The target was an Lrp/AsnC family transcriptional regulator from an unclassified Thermococcus, possibly a single domain of it.

Target sequence: MVRAYALLTVDVGRIEKVLEEVKAIQGVVKADTMARSYDAIVEVEAADLEELERIIRDMRNVDGVLSVITEVVGDLEEE

Starting nanobody, numbered sequentially along the chain: QVQLVETGGGLVQAGGSLRLSCAASGNISSIFFMGWYRQAPGKQRELVAAIFLSGTIDYADSVQGRFTISRDNAKNAVYLQMNSLTPEDTAVYFCNAGVMYRGRTLIIYDYWGQGTQVTVSS

Predicted structure:
Amino acid sequence: MVRAYALLTVDVGRIEKVLEEVKAIQGVVKADTMARSYDAIVEVEAADLEELERIIRDMRNVDGVLSVITEVVGDLEEE
Amino acid sequence: QVQLVETGGGLVQAGGSLRLSCAASGNISSIFFMGWYRQAPGKQRELVAAIFLSGTIDYADSVQGRFTISRDNAKNAVYLQMNSLTPEDTAVYFCNAGVMYRGRTLIIYDYWGQGTQVTVSS
């Protein structure tokens, strides 16, 4: 099980729609706005790196998502 | 620090072809994805194509069947073959990469090139 946080930048005026669409992605646990350098933070759970890749790809494909930076919490077991 | 350098942009007549290249240099650990975005004047930056570590490829609907993305892992490079170009393809094309670093945690950082102009005349 891989846990990660993704930091998103979002096009102007798209944040609410982006959050709705991102929350619908399988493996996204939580998504909230941020007021700092990024527009949203997304909590992700994935079974392995392949599923994490899918979740990142799905987030990047949401209209209005401009960039995604992902930090995995702890080490990956299947390394 | 990673630098992405795009080449291959220019002016082409409608129906023509161009090939874009992007090479990553600097502190490269491993590439999680590489790809291309574009931005036309007055429009939002949009995905054109991306290739991921697994080999999975995404294309925007508007370029499916006309554009082909490929990579050279030995060179940390990605290429975009653009065929059957139309004026609607006119934009600045940006190379984009996710680079994975392993330290106390695993982080995938997002990097962008400066862009290359593609202009398709009718």

All structures and outcomes described here came from computation, and none was measured.

Step 1 introduced F33L and R104Y, after which the binder was predicted to bind much more loosely. In the parent, Phe33 of CDR1 packed against target Arg60, whereas Arg104 of CDR3 had no consistent partner. The variant could not be placed reliably. Leucine may have offered the arginine a poorer surface than a flat ring, but neither replacement was tested alone.

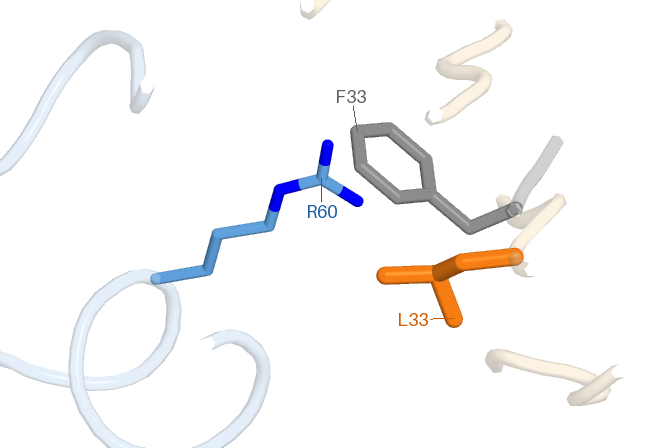
F33L beside target Arg60, with the old side chain in gray, the new one in orange and target residues in blue. Only one of the repeated predictions is pictured each time, with dashes for its possible hydrogen bonds; the description keeps to bonds found in a majority of the models.

In step 2, the N96T and I108Y mutant looked like a setback for predicted binding. Within CDR3, Asn96 had hydrogen-bonded to target Arg60, and Ile108 had paired backbone to backbone with target Thr70 while packing against it. No dependable model emerged. Threonine's shorter reach or tyrosine's bulk could have been responsible.

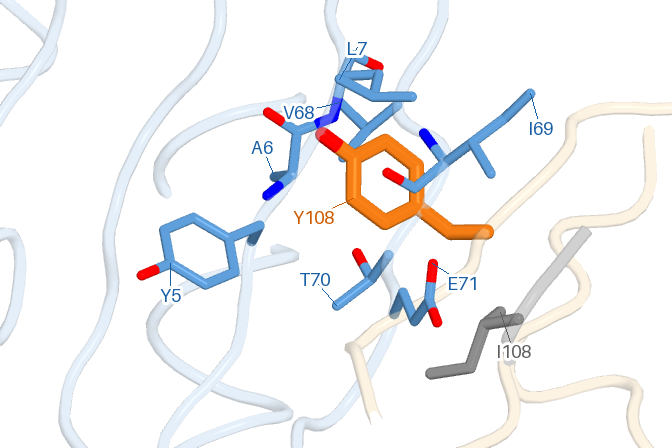
I108Y overlaid on the parent's pose, near target Val68 to Glu71 and Tyr5 to Leu7.

Step 3 combined F32G, F52L and L106D, and predicted binding fell far short of the parent's. Binder Phe32 (CDR1) had rested on target Leu49, Glu53 and Ile56, and Phe52 (CDR2) on Glu53 and Arg57. Leu106 (CDR3) had packed against target Val72 and Leu76 and shared backbone hydrogen bonding with Val72. The variant's position was uncertain, plausibly because so much nonpolar surface was removed at once.

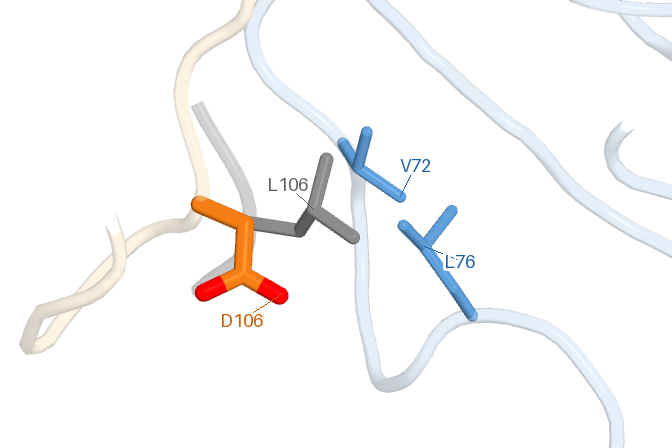
L106D beside target Val72 and Leu76.

Adding D58E in step 4 was expected to leave binding about the same, and the parent was retained. Like Asp58, the new CDR2 glutamate packed and formed a salt bridge with target Arg57 and hydrogen-bonded to Asn61. These flexible partners apparently accommodated a carboxylate on a longer side chain.

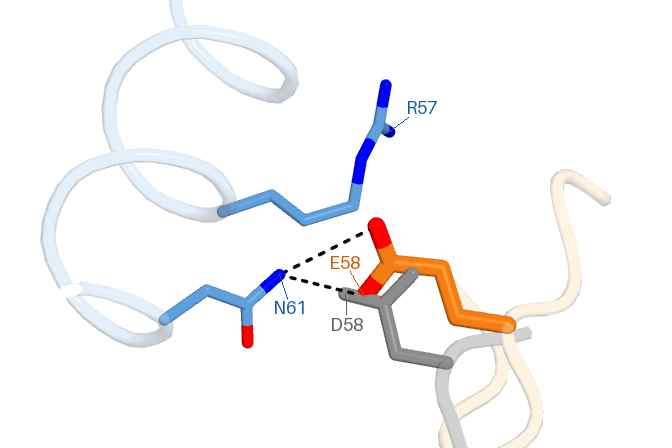
D58E beside target Arg57 and Asn61.

The predicted outcome of step 5, F33Y with I107T, was a loss of binding. Binder Phe33 had lain against target Arg60, and Ile107 of CDR3 against Glu71. Both replacements introduced a hydroxyl, one retaining a ring and the other shrinking the side chain. With no trustworthy model of the complex, this step alone could not separate their effects.

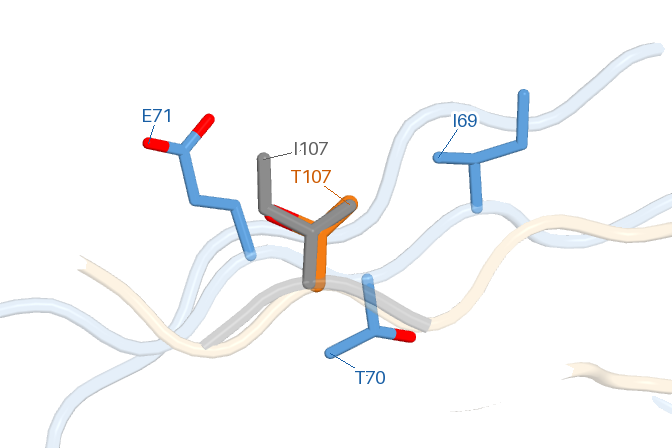
I107T beside target Ile69, Thr70 and Glu71.

After T105P in step 6, the binder was predicted to bind more loosely, and its placement was unresolved. Thr105 of CDR3 had hydrogen-bonded to target Glu71. Proline has no hydrogen-bond donor and restricts the backbone, so it may also have disturbed the neighboring stretch that paired with the target's strand.

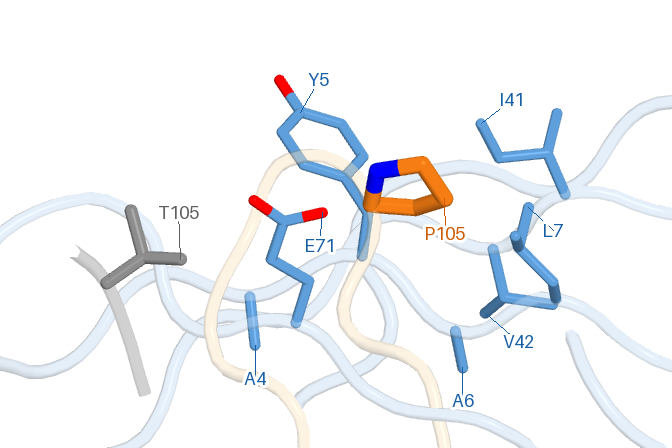
T105P overlaid on the parent's pose, near target Glu71, Ala4 to Leu7, Ile41 and Val42.

In step 7, the L53S and I107R mutant looked far poorer in predicted binding. Leu53 of CDR2 had only grazed target Leu49 and Glu53, while binder Ile107 had packed on Glu71. No convincing arrangement was obtained, and these modest contacts did not explain so large a loss.

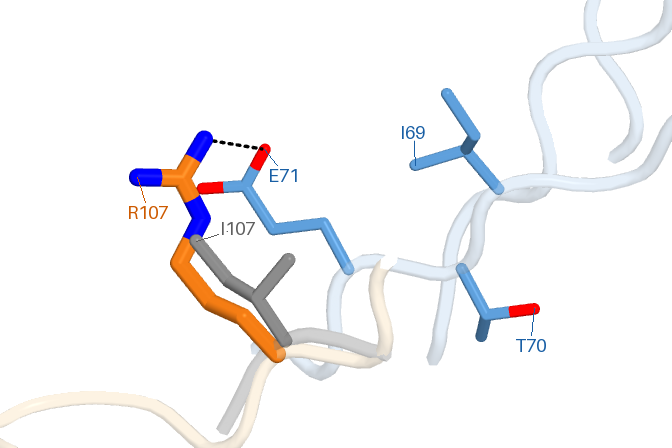
I107R beside target Ile69, Thr70 and Glu71.

Step 8 tested F33Y alone, and the variant outperformed the parent in predicted binding. Tyr33 kept the ring's packing on target Arg60 and also reached Ile56, although binder framework Tyr37 lost its hydrogen bond to Arg60. Broader coverage of the helix probably accounted for the gain, which also implicated I107T in the loss at step 5. This variant became the parent.

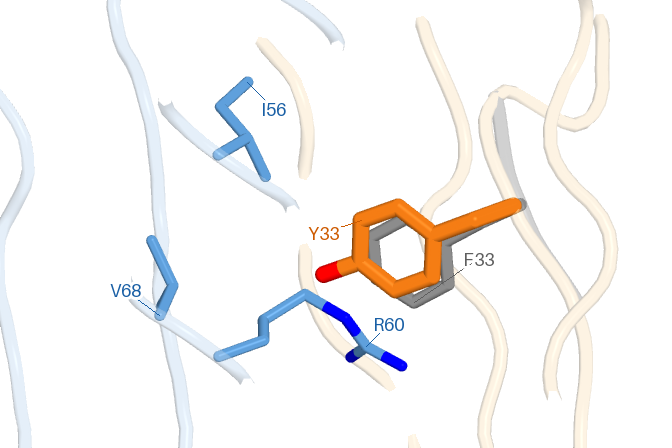
F33Y beside target Ile56, Arg60 and Val68.

Adding D110I in step 9 was expected to make binding much weaker. In the parent, Asp110 of CDR3 packed against target Ser67 and hydrogen-bonded to the backbone of Val68. The variant found no well-defined position. Isoleucine cannot make that side-chain bond and may have left a polar group on the target's strand without a partner.

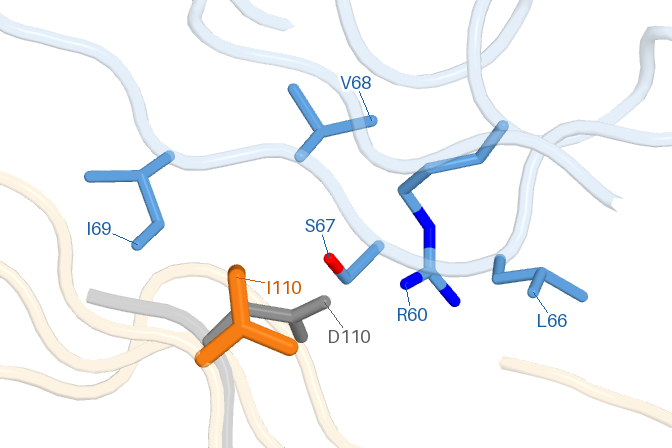
D110I overlaid on the parent's pose, near target Arg60 and Leu66 to Ile69.

The predicted outcome of F32S in step 10 was a large loss, with no reliable complex. Binder Phe32 had covered target Leu49, Glu53 and Ile56, a partly hydrophobic helical surface that a small polar serine could hardly bury. Removal of this ring may therefore have contributed in step 3 as well.

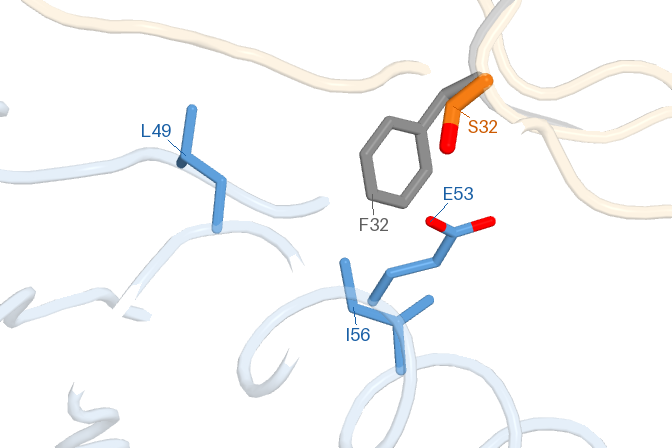
F32S beside target Leu49, Glu53 and Ile56.

After Y109R and D110R in step 11, the binder was predicted to bind far more loosely and could not be placed with confidence. Tyr109 of CDR3 had merely brushed target Ile69, whereas Asp110 had engaged Ser67 and Val68. Losing the aspartate and bringing positive charge near target Arg60 were plausible causes, although the replacements were not separated.

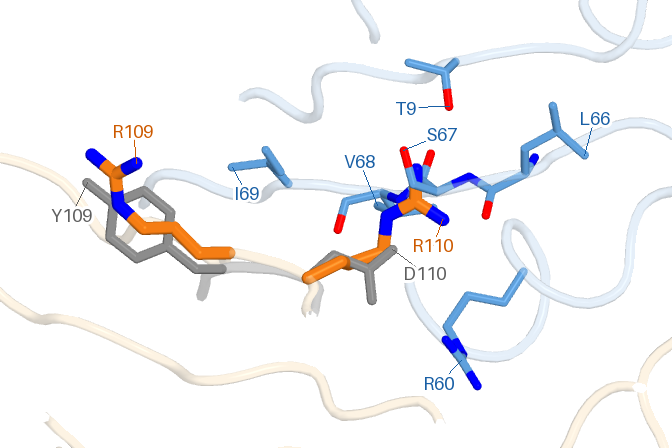
Y109R and D110R overlaid on the parent's pose, near target Thr9, Arg60 and Leu66 to Ile69.

In step 12, the S54D mutant looked like a major setback for predicted binding. Ser54 of CDR2 had hydrogen-bonded to target Glu53 through both its backbone and its hydroxyl. The variant's orientation was uncertain, but exchanging a donor for a negative charge beside a glutamate probably turned attraction into repulsion.

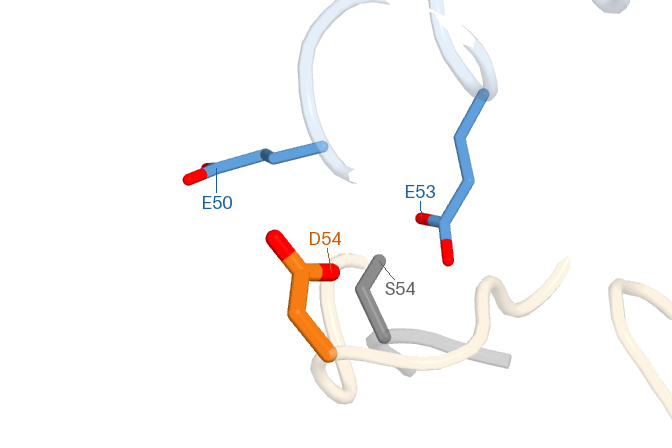
S54D beside target Glu50 and Glu53.

The D58T variant of step 13 fell far below the parent in predicted binding and yielded no credible model. Threonine could not reproduce the salt bridge from binder Asp58 to target Arg57, and might not have reached Asn61. Since glutamate had been tolerated, charge seemed more important than exact length.

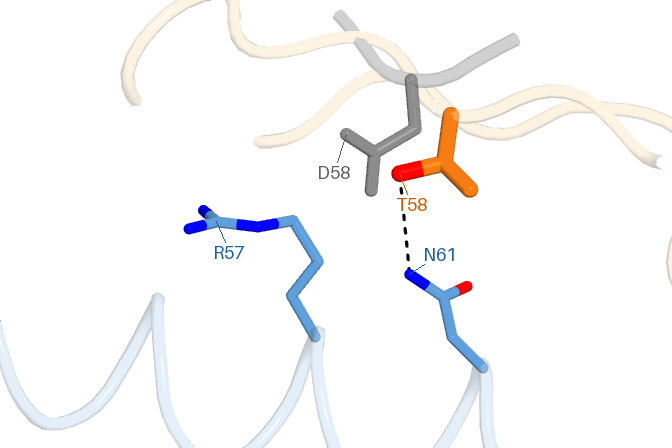
D58T beside target Arg57 and Asn61.

Adding D58G in step 14 was expected to make binding much weaker, again without a settled placement. Glycine removed the binder side chain that had engaged target Arg57 and Asn61. It may also have loosened the backbone, but the missing carboxylate was the simplest explanation shared with threonine.

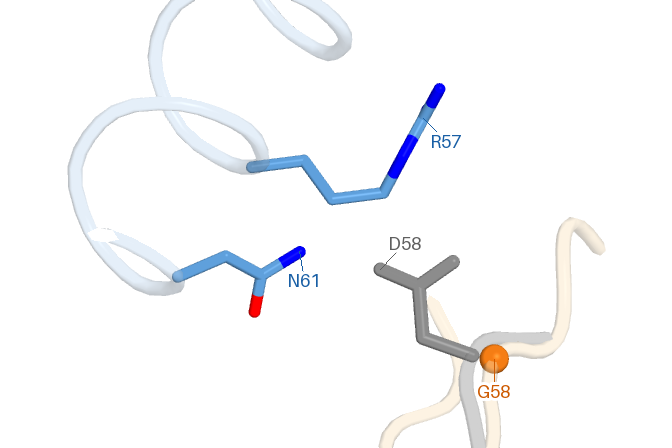
D58G overlaid on the parent's pose, near target Arg57 and Asn61.

The predicted outcome of step 15, F52W with T105R, was a large improvement. Binder Trp52 kept phenylalanine's packing on target Glu53 and Arg57 and extended it to Ile56 and Arg60. Binder Arg105 packed and formed a salt bridge with Glu71, where threonine had made a hydrogen bond.

Elsewhere, binder Tyr33 and Tyr37 gained hydrogen bonds to Arg60, and Met100 packed on Leu49, while Asp58 lost its bond to Asn61 and Asp110 its bond to Val68. Both the larger ring and the new charge pair could have helped. They were carried forward together into the parent.

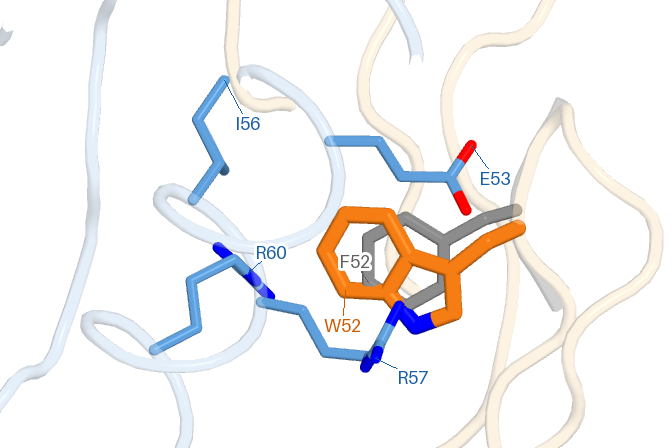
F52W beside target Glu53, Ile56, Arg57 and Arg60.

After W52Y, I107R and Y109D in step 16, the binder was predicted to bind more tightly. Binder Tyr52 still packed on target Glu53 and Arg57, but traded tryptophan's packing on Ile56 and Arg60 for a hydrogen bond to Arg60. Binder Arg107 only skimmed Thr70 and Glu71, and Asp109 only skimmed Ile69, where their predecessors had packed on Glu71 and Ile69, respectively.

Binder Asp58 regained its bond to Asn61, Asp110 exchanged packing on Ser67 for a hydrogen bond, and framework Gln44 stopped packing on target Asp11. The added polar bonds may have outweighed the lost packing, but no single replacement could be credited. Arginine at 107, also present in step 7, was evidently tolerated in this setting. All three replacements were kept.

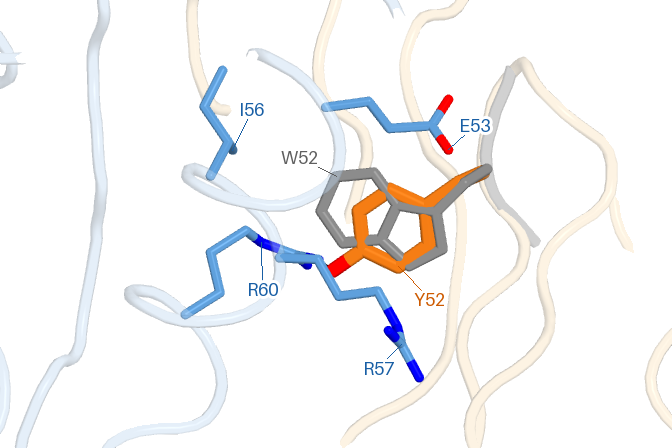
W52Y beside target Glu53, Ile56, Arg57 and Arg60.

The best design overall carried F33Y, F52Y, T105R, I107R and Y109D. Its interface was modelled with confidence, and its predicted binding far exceeded that of the starting nanobody.

Final sequence: QVQLVETGGGLVQAGGSLRLSCAASGNISSIFYMGWYRQAPGKQRELVAAIYLSGTIDYADSVQGRFTISRDNAKNAVYLQMNSLTPEDTAVYFCNAGVMYRGRRLRIDDYWGQGTQVTVSS

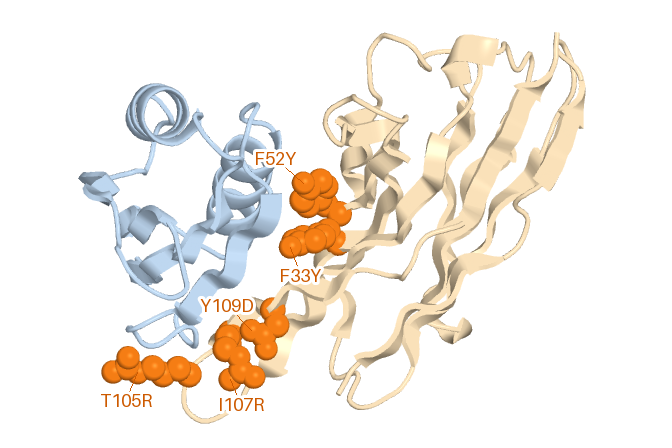
The final complex, with the target in pale blue, the binder in pale orange and side chains that differ from the start as orange spheres.

Taken together, the predictions favored a binder that gripped both the target helix spanning Leu49 to Asn61 and the strand spanning Leu66 to Val72. On the helix, they favored aromatic rings: phenylalanine at binder position 32 over Leu49 and Ile56, tyrosine at 33 against Arg60, and tyrosine or tryptophan at 52 across Glu53 and Arg57. Around these belonged complementary polar groups, namely serine at 54 for Glu53 and either acidic residue at 58 for Arg57. Binder Tyr37 and Asn96 also bonded to Arg60, and Gln44 to Asp11 and Arg14, though none was varied alone.

Along the strand, the favored designs kept binder Leu106 and Ile108 paired through the backbone with Val72 and Thr70, a hydrogen-bond donor at 105 for Glu71 (arginine in the best design), and aspartate at 110 beside Ser67. Positions 107 and 109 could accept charged residues, at least in combination. The predictions argued against a small side chain at 32, a negative charge at 54, loss of the carboxylate at 58 or 110, proline at 105 and, by inference, threonine at 107.